The target is a Fis family two-component, sigma54-specific transcriptional regulator from a candidate division NC10 bacterium, or possibly one domain of it.

Target sequence: MARLLIAEDDHLMRWSLETILGKDGHTVDAVASGEAAIAAAMNDEYQVVITDYTLPKTDGLQVLWRVKARNPQTHVIVMTGESTPELEKLARDMGAFDFLEKPFPLAVLKKAVERALATPEHRRGPRGCCGQCLWQQPCARWAMQDPARVS

The binder is a helical miniprotein of 63 residues, which starts as: SKEEIARDLARRFGMSTKAFKRLLRRIGKKGGLKMSQKKLKLFSADILWHILEAVFDVIEAEQ

Backbone model:
Amino acid sequence: MARLLIAEDDHLMRWSLETILGKDGHTVDAVASGEAAIAAAMNDEYQVVITDYTLPKTDGLQVLWRVKARNPQTHVIVMTGESTPELEKLARDMGAFDFLEKPFPLAVLKKAVERALATPEHRRGPRGCCGQCLWQQPCARWAMQDPARVS
Amino acid sequence: SKEEIARDLARRFGMSTKAFKRLLRRIGKKGGLKMSQKKLKLFSADILWHILEAVFDVIEAEQ
């Protein structure tokens, strides 16, 4: 049992994932935009955030970055219908716990969530000393230099 | 709500909600319902079935 956040702009997919994971006993919040996901993650603590990459305005990599910057212990799973090896590598380099290509079976998503809940993240950042969120500094630069958005 | 799901699914098949529900009643959830995934290609079959079960619940409640 855990608190999960889902960011998915497709009404059918969002409803389906919320309902399915809720039947597993998780507390599930589901939002339709990256901005709403970031706002939710700033106001509450989630163990796992599941975000679509393709979101209007604020894409799933920005959600990933902002969520990890707020709380590195939160696991983020990115899903997309437009997967490339470059996108998967970028998401994983940014700290994504898992990366799912649509369409995916429910069992694959459920196992990814279970693995995330069973996997403790490190408690201290690479600096290891003051509790500063290391992700905030790279996030600011990265947001300005996002390869998908630069040019 | 499940009514909103039914409406959204019907729209993706290019049908009115009423026409879509009538089609599903004639096929029935007991029968061998076959639906092309081309209109819902980002959804796996098990997710689609989950959505259809919600739509069938709406149809049964209307009886």

The site includes a helical stretch of the target from H11 to K23, the preceding D10, loop residues G81 and E82, and the segment from K102 to L106. All structures and binding effects described here are computed, and none is measured in a laboratory. Each variant changes binder residues in the parent sequence, meaning the best design so far, and is compared with it.

## Variant 1

Q: Binder L42 rests against target K102, and binder I47 against target L106. What does L42->I/I47->T do?

A: The variant is predicted to bind much more weakly, with no reliable bound structure. Threonine may be too small and polar to cover target L106, though the change at position 42 could also contribute.

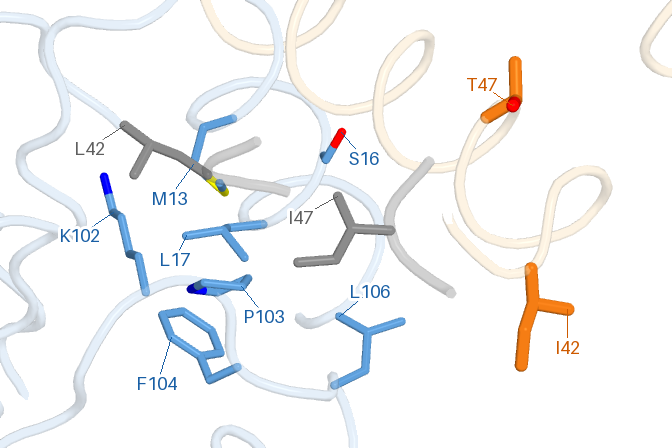
L42->I/I47->T near target K102 and L106, with old side chains in gray, new ones in orange and target residues in blue. Dashes in these pictures mark polar contacts in a single prediction; the text follows the consensus of the predictions, so the two can differ.

## Variant 2

Q: Binder F43 lies against target D10, L12 and M13, while binder D46 touches target P105 and L106 and hydrogen-bonds to the L106 backbone. How does F43->N/D46->S fare?

A: These changes are predicted to destabilize the complex greatly, leaving the binder's placement uncertain. Asparagine probably cannot replace the ring's broad nonpolar surface, and serine may not reach the target backbone.

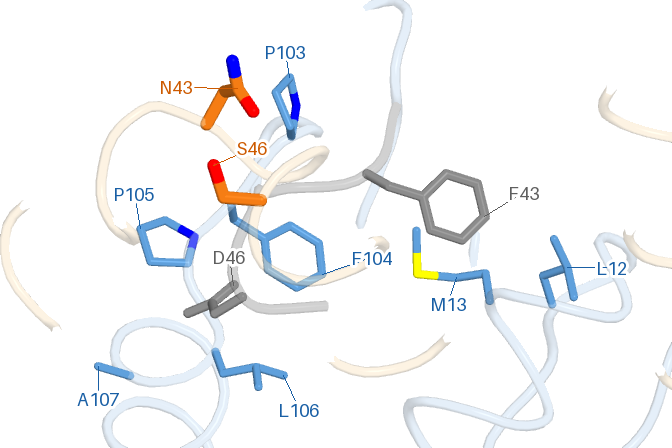
F43->N/D46->S beside target L12, M13, P105 and L106.

## Variant 3

Q: Binder D8 hydrogen-bonds to target H11. Binder D8, I51 and, marginally, L9 touch target L12, and binder I47 meets target L106. What follows from D8->E/L9->R/I47->E/I51->G?

A: Much weaker binding is predicted, and no dependable arrangement emerges. Two nonpolar side chains become charged and a third disappears, which likely spoils packing. Glycine may also loosen the binder's fourth helix.

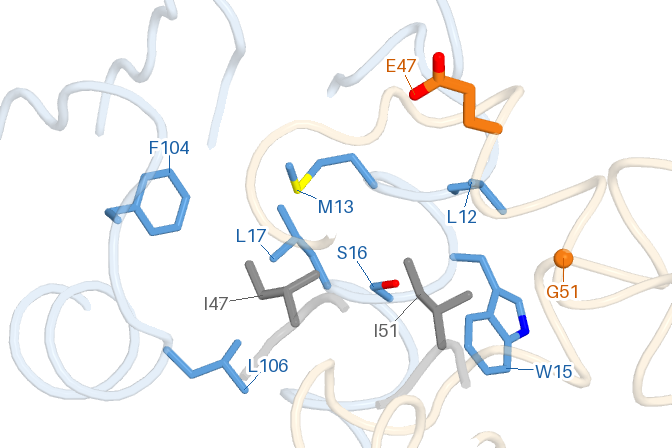
I47->E/I51->G with target L12, M13, S16 and L106.

## Variant 4

Q: Binder D46 and I47 contact target L106, binder H50 lies across target W15, S16, T19 and I20, and binder A61 has no steady partner. What about D46->E/I47->M/H50->E/A61->K?

A: The complex is predicted to be far less stable, and its contacts cannot be assigned. One possible cause is that a flexible, charged glutamate covers the target helix less well than the histidine ring.

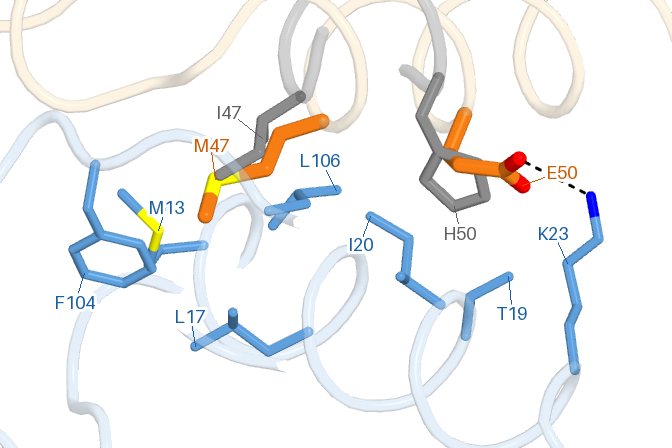
I47->M/H50->E near target T19, I20, K23 and L106.

## Variant 5

Q: Binder E4 grazes target H11 and binder L42 meets target K102, while binder S44 and D46 hydrogen-bond to the target backbone at F104 and L106, respectively. What is the effect of E4->Y/L42->T/S44->F/D46->I?

A: This variant is predicted to bind far more weakly and has no settled position. Neither phenylalanine nor isoleucine has a polar side chain, so losing both bonds to the backbone is a plausible cause.

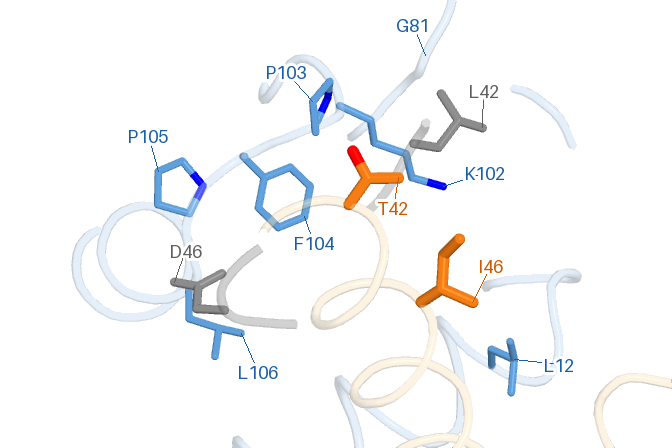
L42->T/D46->I along target K102 through L106.

## Variant 6

Q: Binder R12 forms a salt bridge with target D10 and touches target L12, which binder L9 only brushes. Binder L42 meets target K102, and binder D46 meets target P105 and L106. What does L9->I/R12->D/L42->W/D46->A bring?

A: A large destabilization is predicted, without a trustworthy structure. Aspartate at position 12 probably repels target D10, and alanine at 46 lacks a side chain that can hydrogen-bond.

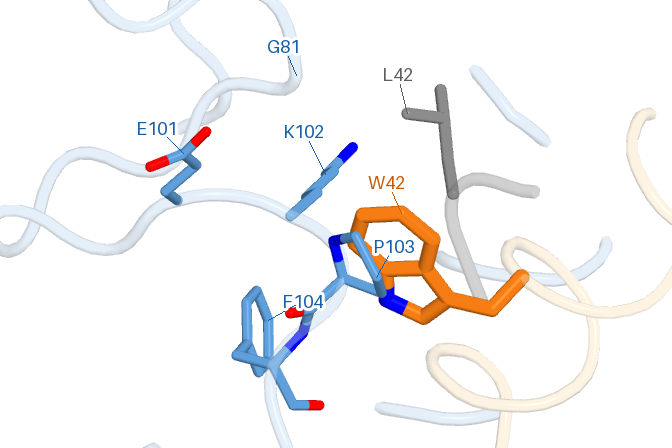
L42->W beside target G81, K102 and P103.

## Variant 7

Q: Binder I5 touches target H11, L12 and W15, and binder H50 lies on the same target helix. Binder L42 and D46 contact target K102 and L106, respectively. How does I5->V/L42->F/D46->N/H50->N compare?

A: It is predicted to bind much more weakly, and its placement is unresolved. The smaller residues at 5 and 50 may leave target W15 less covered, and asparagine may accept the backbone hydrogen bond less strongly than aspartate.

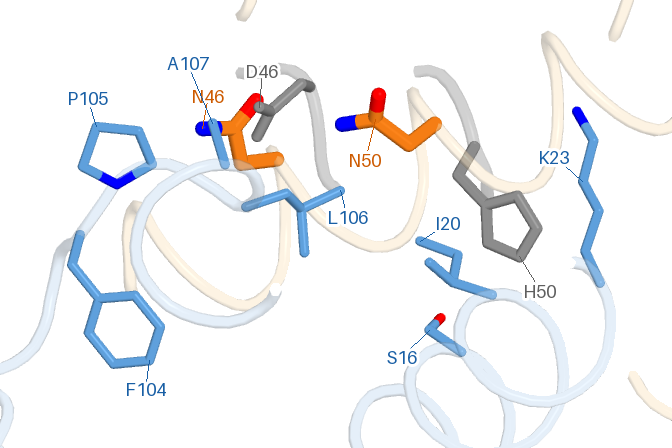
D46->N/H50->N with target S16, I20, P105 and L106.

## Variant 8

Q: Binder E4 and L9 make only glancing contact with target H11 and L12, respectively. What happens with E4->K/L9->Y?

A: The pair is predicted to destabilize the complex severely, and no reliable bound structure results. The sparse original contacts do not explain this. Tyrosine might crowd the binder's own fold, or the charge reversal might be unfavorable.

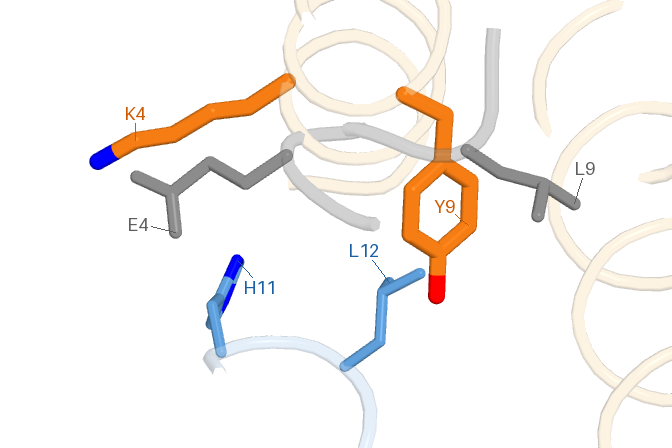
E4->K/L9->Y near target H11 and L12.

## Variant 9

Q: Binder K18, in the second helix, has no steady target contact, while binder loop residue L42 rests on target K102. What does K18->E/L42->Y do?

A: The variant is predicted to bind much more tightly and becomes the parent sequence. Binder Y42 touches target G81 as well as K102, binder E18 still has no steady partner, and binder I5 loses target H11. The larger ring plausibly helps by spanning two target loops, although its effect cannot be separated from the charge reversal at 18.

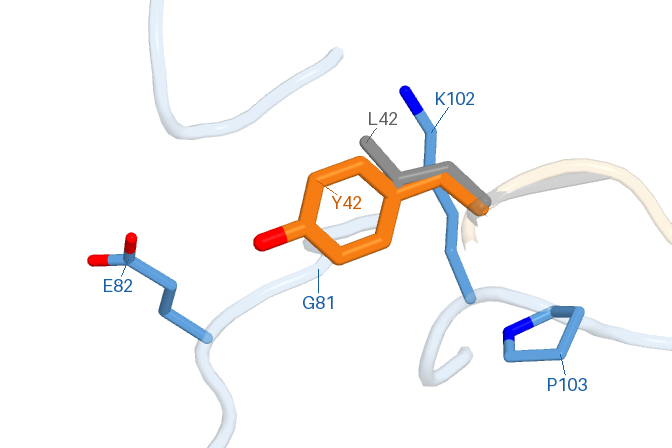
L42->Y with target G81, E82, K102 and P103.

## Variant 10

Q: Binder F43 covers target D10, L12 and M13, and binder D46 holds target P105 and L106. What comes of F43->Y/D46->E?

A: Weaker binding is predicted. Binder Y43 gains a hydrogen bond to target D10, and binder H50 gains one to target S16. Binder E46 still touches target L106 but loses the backbone bond and target P105, while binder I47 loses target L106. Glutamate's extra carbon may disturb this close fit by more than the new bonds repay.

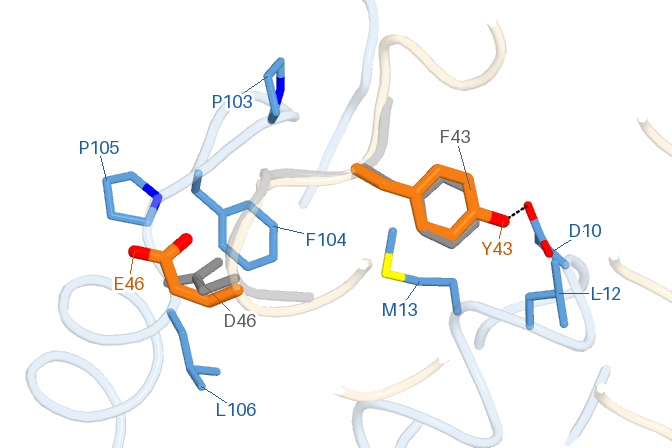
F43->Y/D46->E beside target D10, M13, P105 and L106.

## Variant 11

Q: Binder E18 has no steady target contact, and binder Y42 spans target G81 and K102. How does E18->S/Y42->K fare?

A: These changes are predicted to destabilize the complex greatly, and the new contacts are uncertain. Lysine gives up the flat aromatic surface and may be repelled by target K102.

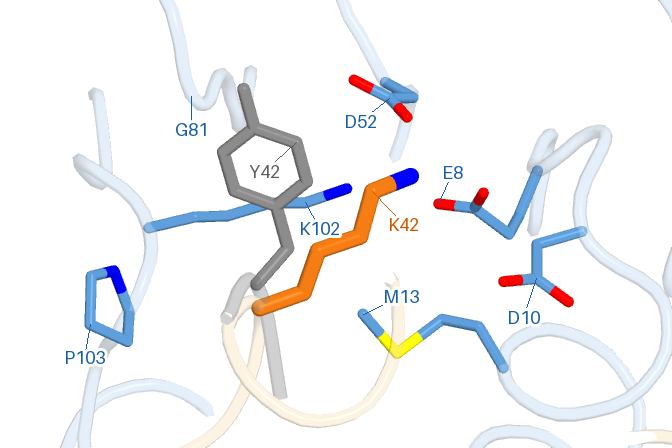
Y42->K among target D10, G81, K102 and P103.

## Variant 12

Q: Binder R12 pairs with target D10 and touches target L12, while binder S44 hydrogen-bonds to the backbone of target F104. What about R12->H/S44->Y?

A: The binder is predicted to bind far more weakly, with no clear placement. Histidine, shorter and mostly neutral, is unlikely to keep the salt bridge, and tyrosine may be too bulky for serine's place.

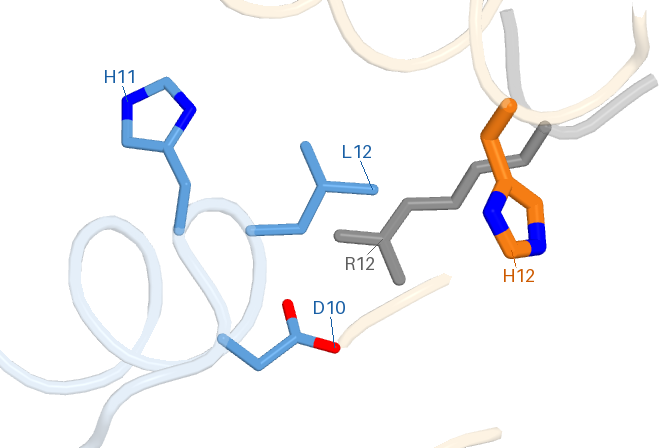
R12->H near target D10, H11 and L12.

## Variant 13

Q: In the binder, K38 has no steady partner, K41 grazes target P103, Y42 meets target G81 and K102, and A54 rests on target W15. What follows from K38->R/K41->P/Y42->D/A54->G?

A: A much less stable complex is predicted. Binder D42 keeps target K102 but loses G81, binder G54 hardly reaches target W15, and binder R38 and P41 make no steady contact. Binder D8 also loses its hydrogen bond to target H11. Binder K2, I5 and I51 gain contacts with target W15, H11 and S16, respectively, but these apparently cannot offset the losses.

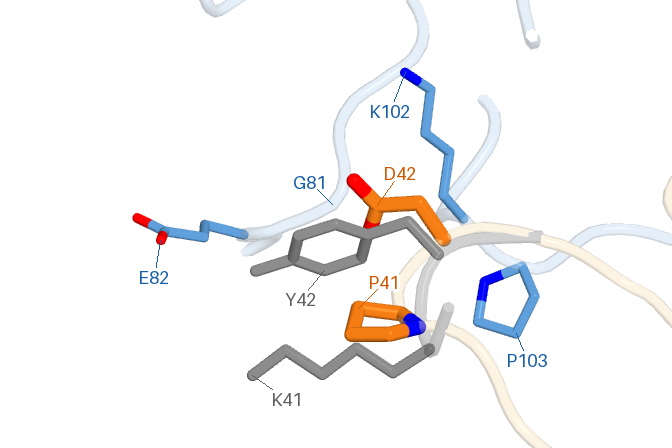
K41->P/Y42->D with target G81, K102 and P103.

## Variant 14

Q: In the binder, R12 pairs with target D10, Y42 spans target G81 and K102, I47 touches target M13 and L106, and A54 meets target W15. What is the effect of R12->N/Y42->D/I47->M/A54->D?

A: This combination is predicted to bind much more weakly and yields no dependable structure. Likely costs include losing the salt bridge and the aromatic ring, and placing a charge against target W15.

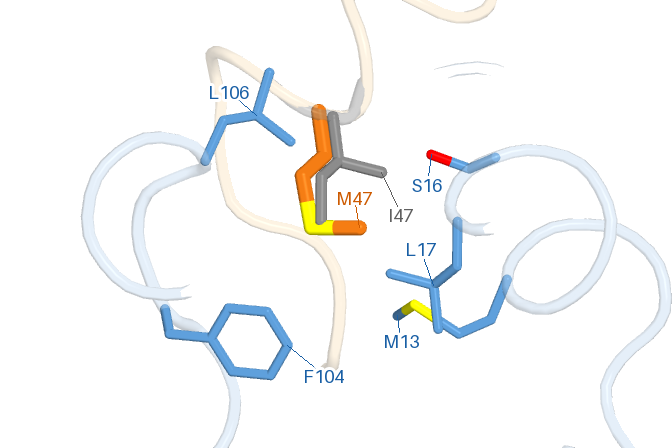
I47->M beside target M13, L17, F104 and L106.

## Variant 15

Q: Binder R12, S44 and D46 make polar links to target D10, F104 and L106, respectively, and binder Y42 lies on target G81 and K102. How does R12->A/Y42->F/S44->T/D46->M compare?

A: It is predicted to destabilize the complex sharply, leaving the interface undefined. Phenylalanine keeps a ring and threonine a hydroxyl, so the lost polar groups at 12 and 46 seem the likelier causes.

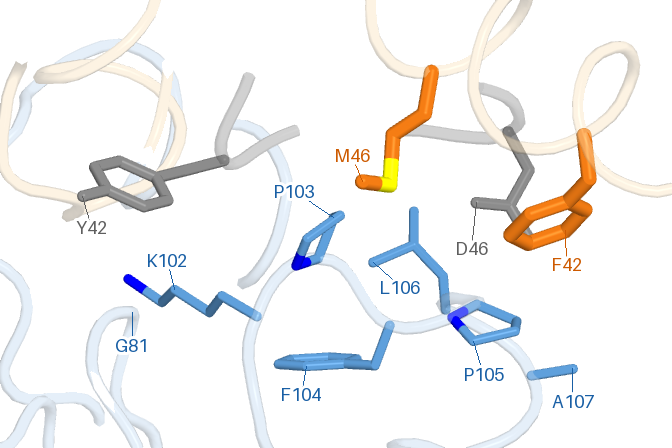
Y42->F/D46->M near target G81, K102, P105 and L106.

## Variant 16

Q: Binder E3, A6 and S36 have no steady target contact, and binder loop residue L40 just brushes target L12. What does E3->R/A6->L/S36->A/L40->F bring?

A: Tighter binding is predicted, and this variant becomes the parent sequence. Binder F40 now sits against target L12, while binder L9 loses that contact. Binder H50 trades packing against target T19 for a hydrogen bond to it. The new ring may cover target L12 better, though the other three changes, still without steady contacts, could help through the binder's own helices.

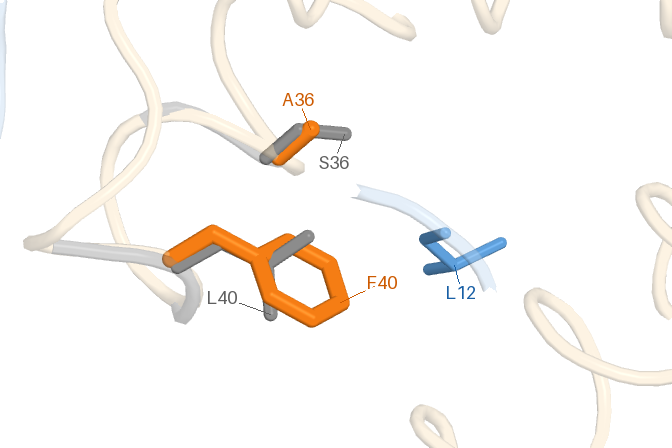
S36->A/L40->F with target L12.

## Variant 17

Q: In the binder, S1 grazes target W15, I5 touches target L12 and W15, F43 covers target D10, L12 and M13, and H50 meets target W15, S16 and I20 while hydrogen-bonding to T19. What happens with S1->Y/I5->W/F43->W/H50->L?

A: The variant is predicted to bind much more weakly. Binder L50 loses target I20 and the bond to T19, binder W43 keeps the same partners, binder W5 adds target H11, and binder Y1 has no steady contact. Target L12 gains binder L9 and I51 but loses packing from binder D8, R12 and F40. The bulky tryptophans may displace their neighbors, adding to the loss at position 50.

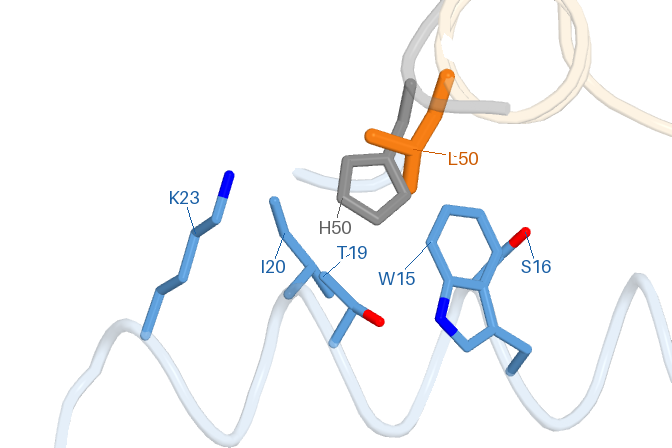
H50->L beside target W15, S16, T19 and I20.

## What this target wants

The best design is variant 16, which carries E3->R/A6->L/K18->E/S36->A/L40->F/L42->Y and is predicted to bind much more tightly than the starting design.

Final sequence: SKREILRDLARRFGMSTEAFKRLLRRIGKKGGLKMAQKKFKYFSADILWHILEAVFDVIEAEQ

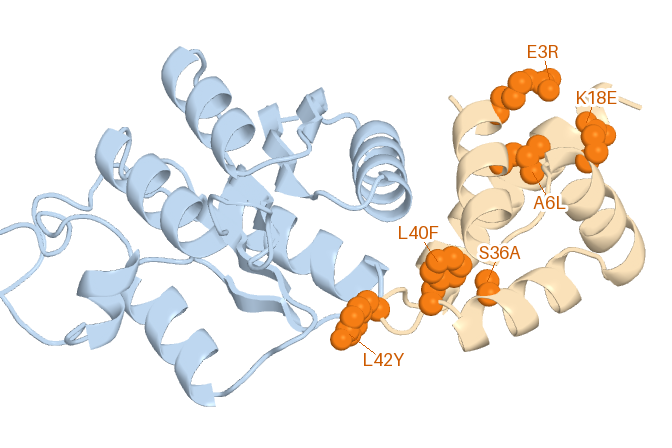
The whole final complex, with the target in pale blue, the binder in pale orange and side chains that differ from the start as orange spheres.

The predictions favor nonpolar cover for target L12, M13, W15 and L106, supplied by binder I5, F40, F43, I47 and A54, together with a tyrosine at binder position 42 that reaches target G81 and K102. They also favor closely fitted polar partners: binder R12 for target D10, binder D8 for target H11, binder H50 for target T19, and the short binder S44 and D46 for the target backbone at F104 and L106.

The predictions argue against removing or resizing those polar side chains, putting a charge at binder positions 42, 47 or 54, introducing glycine into the fourth helix, or crowding target L12 with tryptophans. Because every variant combines changes, these preferences for single positions remain inferences.